# Shaping a minibinder for a LuxR-family regulator

A tryptophan, the bulkiest of side chains, stands on a target helix at one edge of this binding site. The target is a LuxR-family regulatory protein from Streptomyces, or possibly one domain of it, and the binder has 89 residues.

Target: MANCRCANGLIEPLTQRELDVVRLVARGRTNEELSTELYVTLSTVKTHLGNIQRKLATRNRVEIAAWAWENGICTGDQD

Starting binder: SSAEEEEAFRELKDALRSYLELYERSGRNEPFLPAAGAAFIAQERDGGISPELAEEVLDEAIERLEEIDPDSVAVENLRALKEEVRAQQ

A model of the two together, with the target as the first chain:
Amino acid sequence: MANCRCANGLIEPLTQRELDVVRLVARGRTNEELSTELYVTLSTVKTHLGNIQRKLATRNRVEIAAWAWENGICTGDQD
Amino acid sequence: SSAEEEEAFRELKDALRSYLELYERSGRNEPFLPAAGAAFIAQERDGGISPELAEEVLDEAIERLEEIDPDSVAVENLRALKEEVRAQQ
Repeated sequence: MANCRCANGLIEPLTQRELDVVRLVARGRTNEELSTELYVTLSTVKTHLGNIQRKLATRNRVEIAAWAWENGICTGDQD
Repeated sequence: SSAEEEEAFRELKDALRSYLELYERSGRNEPFLPAAGAAFIAQERDGGISPELAEEVLDEAIERLEEIDPDSVAVENLRALKEEVRAQQ
């Protein structure tokens, strides 16, 4: 069972949708690509990113990507 | 607009600073560096900043690091990131 080891280390855990965003950010997706792949508006993408940044105490997508790899958010890097 | 451009430029510089901080914190041995680099490229593209301006940000950081430690692996990583910015054109 692949778990997000980060889920209990946060004051407020990421939602499943926010985890989807984090995984795609870690793969270098732009906001437009996130909007397309997740079937949401660009405004919604930005809202997700803001919530993620608040929950992770990160300042930008570079820090989100690093956090994802440090915490084993890796669903797409293999089977 | 000029205000949007300045904000995007500032955000890109902050992202580069984050990249360098993460590189140093990791002991230069973390598998996340390619993901962090890819995220930096995505930041540059989302900001609508010309590749030339993004290269200026990287050049300034490279220049400053070279004055401190010219053989730094961080300098080499920044040069690789600069080439990636150019490859996106």

Every verdict on binding comes from assessing the interface of a predicted structure, so structures and outcomes alike are computed, not measured.

Initially, binder helix 1 faces target Arg59, Asn60, Glu63, Ala66 and Glu70, while helix 2 runs from target Trp69 past Val62 and Arg61 to Thr30 and Asn31. Each step alters the template, the best binder so far, and is compared with it.

## Step 1

What follows from proline in place of Glu21, lysine in place of Leu22 and leucine in place of Ala35?

Prediction: The trio is expected to reduce affinity greatly, and no reliable complex emerges. In the template, Glu21 forms a salt bridge with target Arg59, Leu22 touches target Glu63 and Ala66, and Ala35 meets target Trp69. Proline may disrupt helix 1, but the effects cannot be separated.

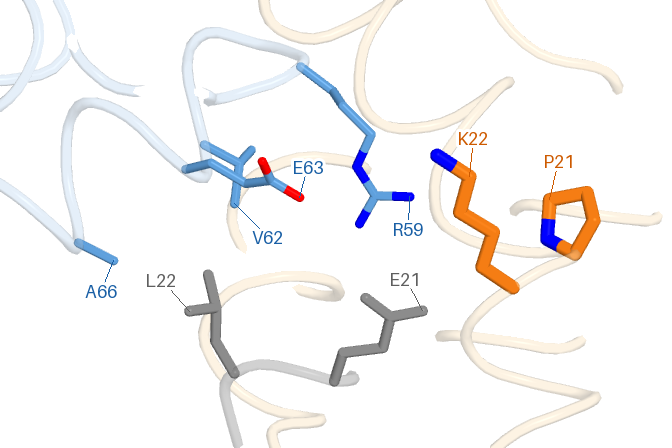
Lysine in place of Leu22 and proline in place of Glu21, overlaid on the template's pose near target Arg59, Glu63 and Ala66, with old side chains gray, new ones orange and target residues blue. In every panel, a dashed line is a polar contact in that particular model; only those that persist from model to model count as bonds in the text.

## Step 2

How does isoleucine in place of Ala39, in helix 2, fare?

Prediction: This replacement is predicted to be harmful. Both side chains rest against target Arg61 and Val62, so the added bulk finds no new partner, while binder Leu22 loses target Glu63 and Ser18 gains Val62. Isoleucine may nudge the helices out of a close fit.

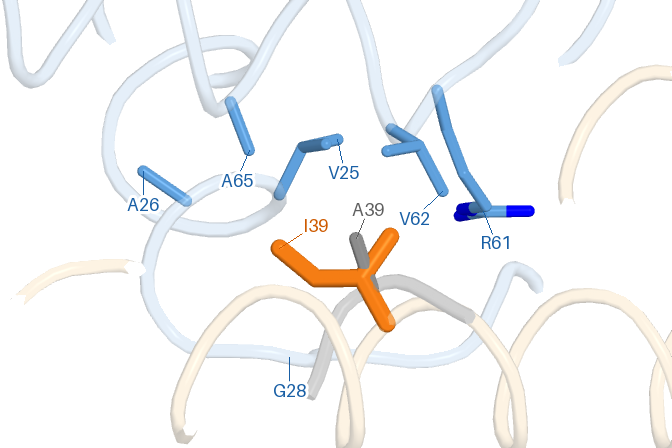
Isoleucine in place of Ala39 beside target Arg61 and Val62.

## Step 3

What about proline in place of Ala35, lysine in place of Ala36 and aspartate in place of Glu84?

Prediction: A large reduction in affinity is expected, with no dependable binding geometry. Ala35 normally meets target Trp69, Ala36 grazes target Val62 and Ala65, and Glu84, in helix 4, has no lasting contact. Proline could distort helix 2, or lysine could crowd a nonpolar surface.

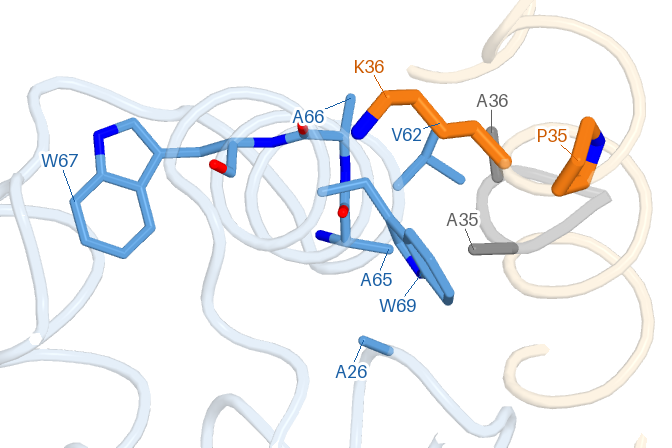
Lysine in place of Ala36 and proline in place of Ala35, overlaid on the template's pose near target Val62, Ala65 and Trp69.

## Step 4

What does alanine in place of Phe32, at the start of helix 2, do?

Prediction: It is expected to enhance affinity greatly, and this variant becomes the template. Phenylalanine lies against target Ala66 and Trp69; alanine keeps only Ala66. Binder Ser18 gains target Val62 and Ala35 gains target Ala26, although Leu22 loosens and Glu30 nears the like-charged target Glu70. Removing the ring plausibly lets the binder settle more comfortably.

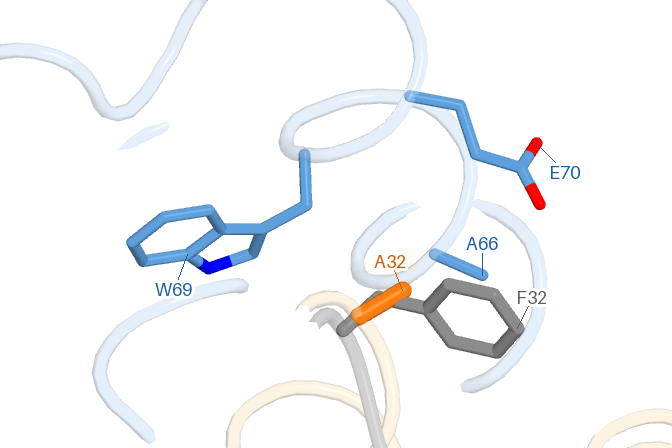
Alanine in place of Phe32 near target Ala66, Trp69 and Glu70.

## Step 5

How does methionine in place of Phe40, in helix 2, compare?

Prediction: The replacement is expected to reduce affinity. Either residue only brushes target Val62, and binder Ala42 gains target Gly28, so the contacts do not explain the loss. The ring may support the binder's own fold.

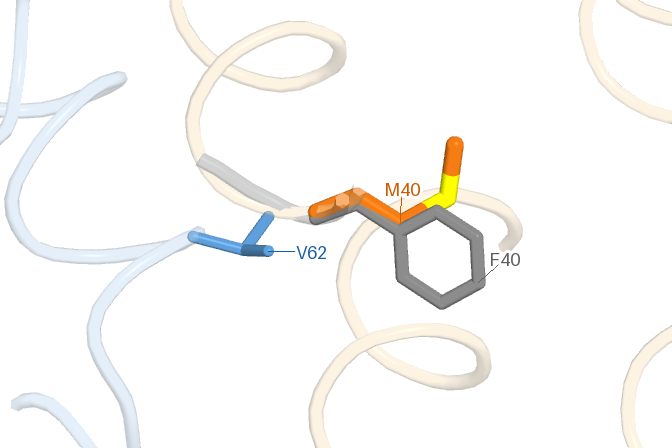
Methionine in place of Phe40 near target Val62.

## Step 6

What comes of isoleucine in place of Leu22, tyrosine in place of Asn29 and methionine in place of Gln43?

Prediction: Together they are predicted to be very harmful. Ile22 reaches target Val62 and Ala66, Met43 adds target Asn60 to its Arg61 contact, and loop position 29 still has no stable partner. Binder Ser18 loses target Val62, but the cause of the decline is unclear.

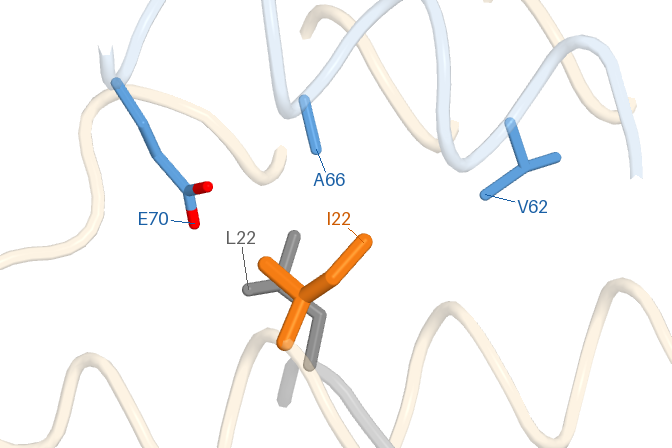
Isoleucine in place of Leu22 near target Val62, Ala66 and Glu70.

## Step 7

What happens with alanine in place of Glu24, tyrosine in place of Asn29 and valine in place of Ile49?

Prediction: Affinity is expected to fall steeply, and the binder cannot be placed with confidence. None of the original residues, one in helix 1 and two in loops, holds the target consistently, so lost contacts offer no explanation.

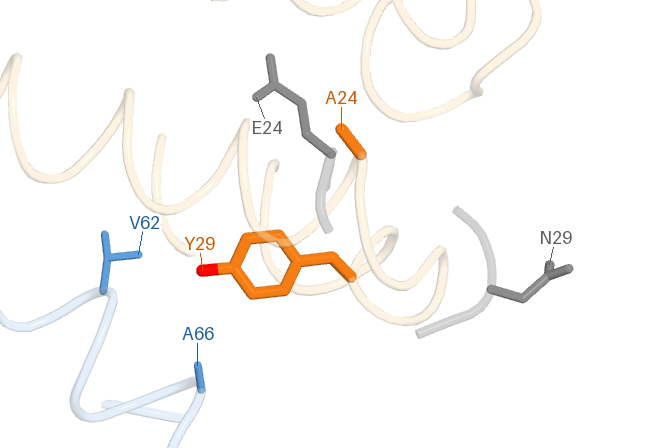
Tyrosine in place of Asn29 and alanine in place of Glu24, overlaid on the template's pose with target Val62 and Ala66.

## Step 8

What does isoleucine in place of Leu22 do alone?

Prediction: It is predicted to be harmless, with affinity about unchanged, and the template stays. Leucine skims target Ala66 and Glu70, whereas isoleucine sits against Val62 and Ala66. This helix 1 position seems to accept either nonpolar shape.

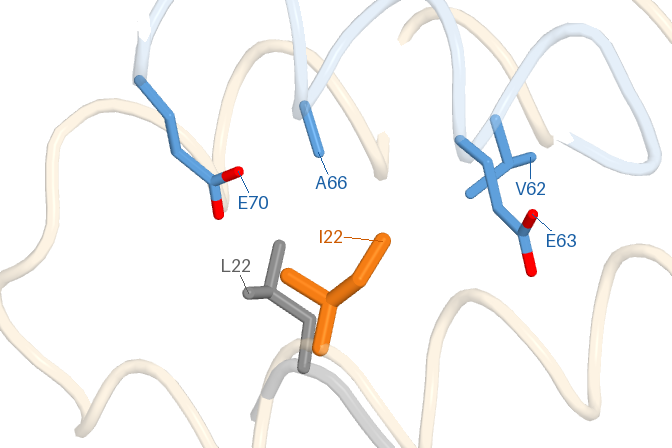
Isoleucine in place of Leu22 beside target Val62, Glu63, Ala66 and Glu70.

## Step 9

And tyrosine in place of Asn29 alone?

Prediction: This is expected to reduce affinity sharply. Asparagine has no regular partner, while tyrosine reaches target Trp69 and Glu70. Binder Ala32 shifts from target Ala66 to Trp69, and Glu21 loses its salt bridge to target Arg59. Tyrosine may reshape the loop and shift the binder, and could account for steps 6 and 7.

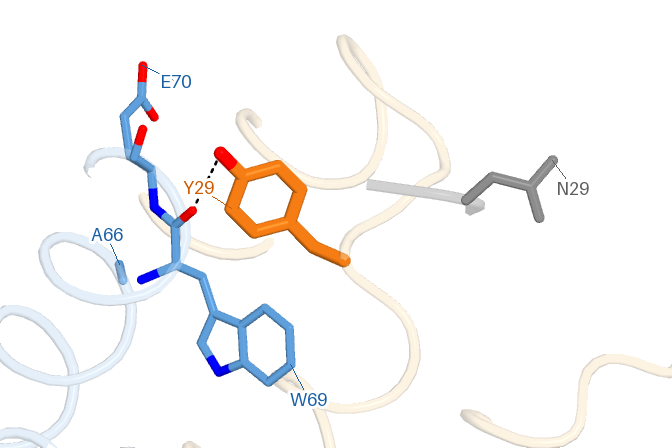
Tyrosine in place of Asn29 near target Ala66, Trp69 and Glu70, with the template overlaid on the new pose.

## Step 10

How does tryptophan in place of Arg45, late in helix 2, fare?

Prediction: The replacement is predicted to be very harmful, leaving no trustworthy pose. Arginine only grazes target Thr30, but a rigid, bulky ring may fit this polar edge less well than a flexible, charged chain.

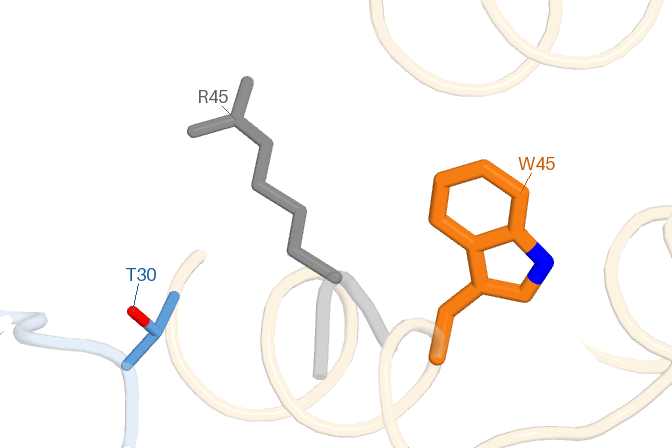
Tryptophan in place of Arg45, overlaid on the template's pose near target Thr30.

## Step 11

What follows from threonine in place of Arg25, glutamine in place of Ala38 and glutamine in place of Asp46?

Prediction: The combination is predicted to be helpful and becomes the template. Position 25 gives up a faint contact with target Glu70, and position 38 still skims target Gly28. Gln46 loses aspartate's salt bridge to target Arg61 but keeps its contacts with Thr30 and Asn31, including the hydrogen bond to the Asn31 backbone.

Binder Ala42 now meets target Gly28, and Arg45 rests on target Thr30 and forms a salt bridge with Glu33. This end of helix 2 may be better seated, though no single replacement can take the credit.

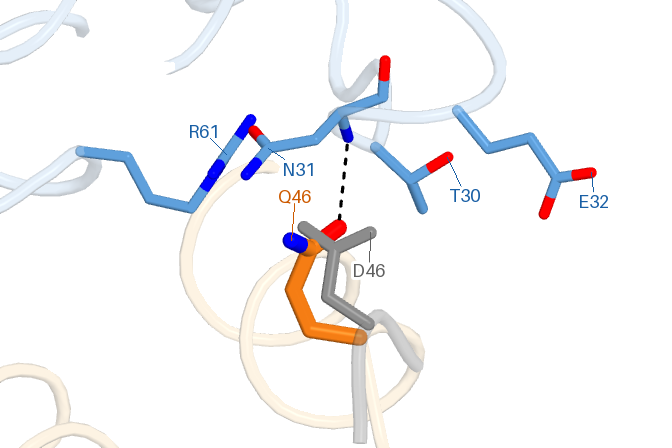
Glutamine in place of Asp46 beside target Thr30, Asn31 and Arg61.

## Step 12

What does methionine in place of Gln43, in helix 2, do alone?

Prediction: A large drop in affinity is expected. Both residues lie along target Arg61, and binder Gln46 gains a hydrogen bond to it. However, binder Asp14 loses its backbone hydrogen bond with target Asn60, and Ser18 loses target Val62, suggesting that helix 1 is dislodged.

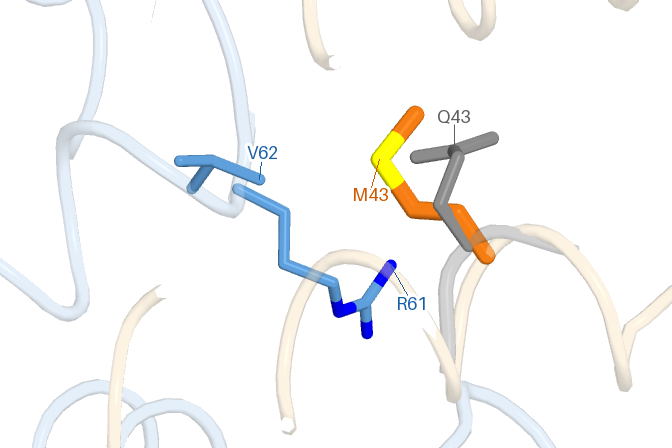
Methionine in place of Gln43 near target Arg61 and Val62.

## Step 13

What about glutamate in place of Tyr19, tryptophan in place of Pro31 and leucine in place of Ala32?

Prediction: These are predicted to be very harmful, and no convincing complex forms. In the template, Tyr19 brushes target Val62, Pro31 brushes target Trp69 and Ala32 touches target Ala66. Renewed bulk at position 32 would fit step 4, but the other replacements could equally be responsible.

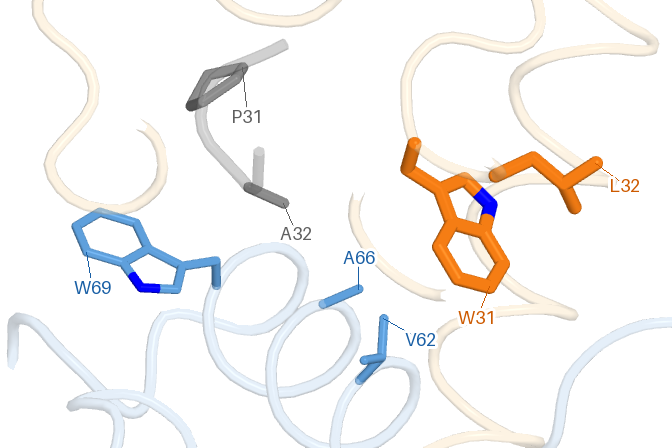
Leucine in place of Ala32 and tryptophan in place of Pro31, overlaid on the template's pose near target Ala66 and Trp69.

## Step 14

How does histidine in place of Gln46 compare?

Prediction: It is expected to reduce affinity greatly. Histidine only skims target Asn31 and Lys46, losing Thr30 and the backbone hydrogen bond that both aspartate and glutamine make. Binder Ala42 and Arg45 also lose their grip. The ring probably cannot present a bonding partner at the required angle.

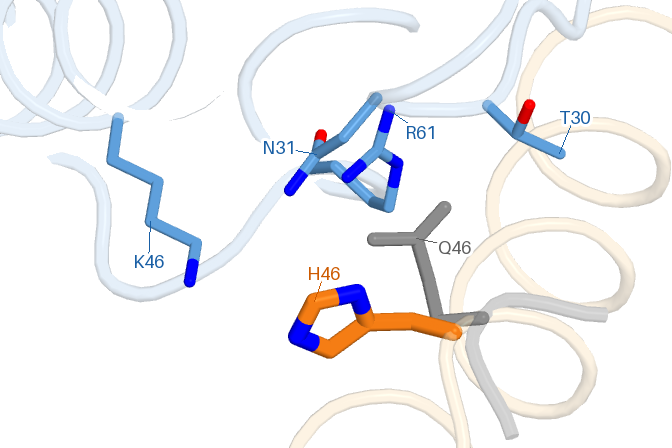
Histidine in place of Gln46 near target Thr30, Asn31, Lys46 and Arg61.

## Step 15

What comes of arginine in place of Thr25, methionine in place of Gln43 and aspartate in place of Gln46?

Prediction: The set is predicted to be harmful. Asp46 restores the salt bridge to target Arg61, Met43 stays against Arg61, and Arg25 finds no lasting partner. Binder Asp14 and Ser18 lose the same contacts as in step 12, which points toward methionine, although the decline is smaller here.

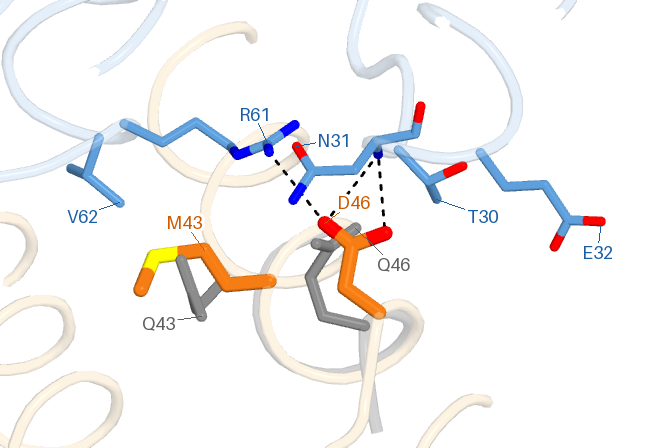
Aspartate in place of Gln46 and methionine in place of Gln43 near target Thr30, Asn31 and Arg61.

## Step 16

What happens with valine in place of Ala35, glutamate in place of Gln43 and aspartate in place of Gln46?

Prediction: They are expected to reduce affinity substantially. Both acids form salt bridges with target Arg61, and Val35 adds target Ala26 and Ala65 to its Trp69 contact. These gains do not explain the result; valine may crowd the interface, or the neighbouring acids may repel each other.

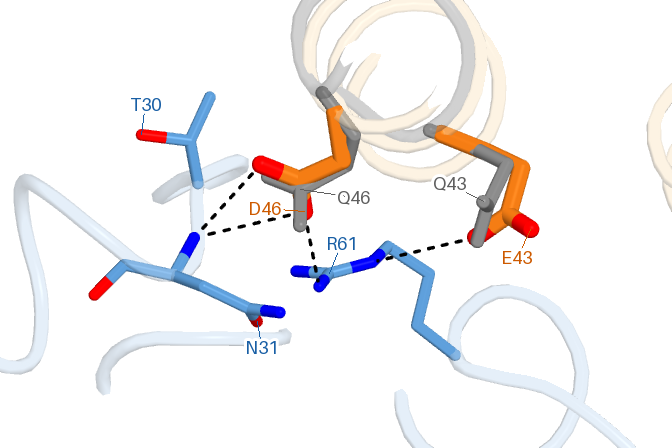
Aspartate in place of Gln46 and glutamate in place of Gln43 beside target Thr30, Asn31 and Arg61.

## Step 17

What follows from leucine in place of Ser18, threonine in place of Ala42 and histidine in place of Arg45?

Prediction: The trio is predicted to be very harmful, and the pose becomes uncertain. Leucine cannot reproduce serine's side-chain hydrogen bonding near target Asn60 and Glu63, threonine adds bulk against target Gly28 and Thr30, and histidine is a poor substitute in the salt bridge to target Glu33. Any of these could matter.

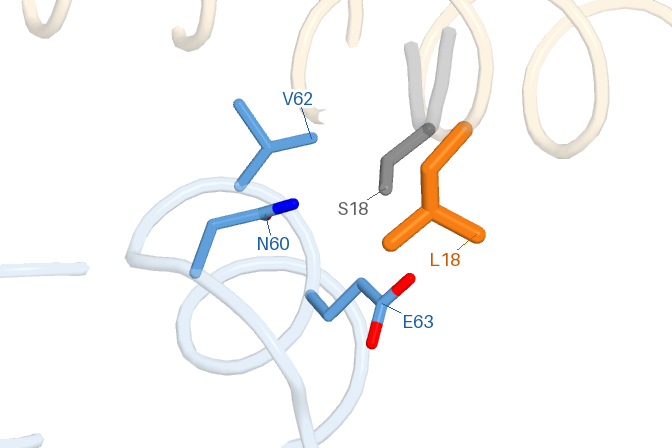
Leucine in place of Ser18, overlaid on the template's pose near target Asn60, Val62 and Glu63.

## Step 18

What about glutamate in place of Asp14, methionine in place of Ala35 and histidine in place of Phe40?

Prediction: A severe reduction in affinity is expected, with no well-defined complex. In the template, Asp14 makes a backbone hydrogen bond with target Asn60, Ala35 meets target Trp69 and Phe40 grazes target Val62. Methionine may be too large and histidine too polar, but neither is isolated.

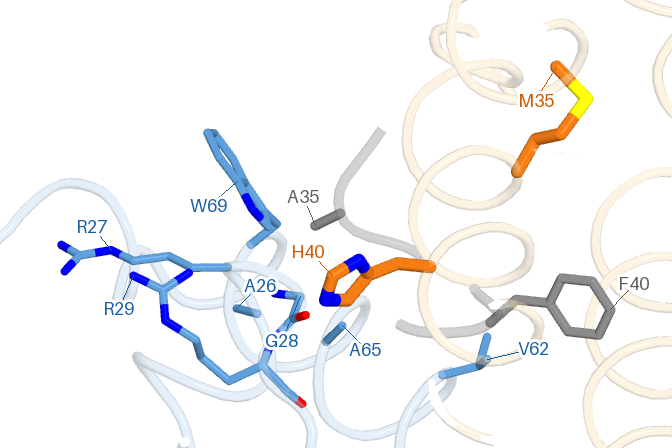
Methionine in place of Ala35 and histidine in place of Phe40, overlaid on the template's pose near target Ala26, Val62 and Trp69.

## What the target wants

The best design is the template from step 11, carrying Thr25, Ala32, Gln38 and Gln46. Its modelled interface is confident, and its predicted affinity is far above that of the start.

Final binder: SSAEEEEAFRELKDALRSYLELYETSGRNEPALPAAGQAFIAQERQGGISPELAEEVLDEAIERLEEIDPDSVAVENLRALKEEVRAQQ

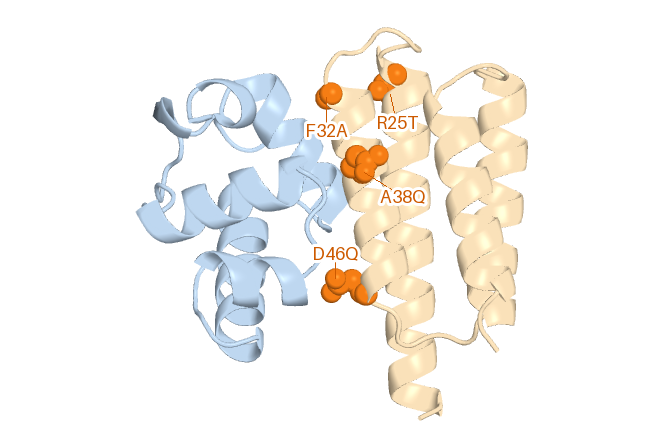
The final complex, with the target pale blue, the binder pale orange and side chains that differ from the start as orange spheres.

The predictions favor small side chains along binder helix 2: Ala32 against target Ala66, Ala35 against Trp69, Ala39 against Arg61 and Val62, and Ala42 against Gly28 and Thr30. The evidence is direct at 32 and 39, while 35 and 42 change only in combinations.

Polar binder residues complete the interface. Ser18 hydrogen-bonds to target Asn60 and Glu63, Asp14 bonds to Asn60 through the backbone, Gln43 lies along Arg61, and Arg45 pairs with Glu33. Position 46 appears to need a side chain that bonds to the target's Asn31 backbone, as glutamine and aspartate do. Leucine and isoleucine both suit position 22.

The predictions disfavor aromatic rings at binder positions 29, 32, 45 and 46, isoleucine at 39, and methionine at 40 or 43. Extra contacts or salt bridges alone do not reliably raise predicted affinity.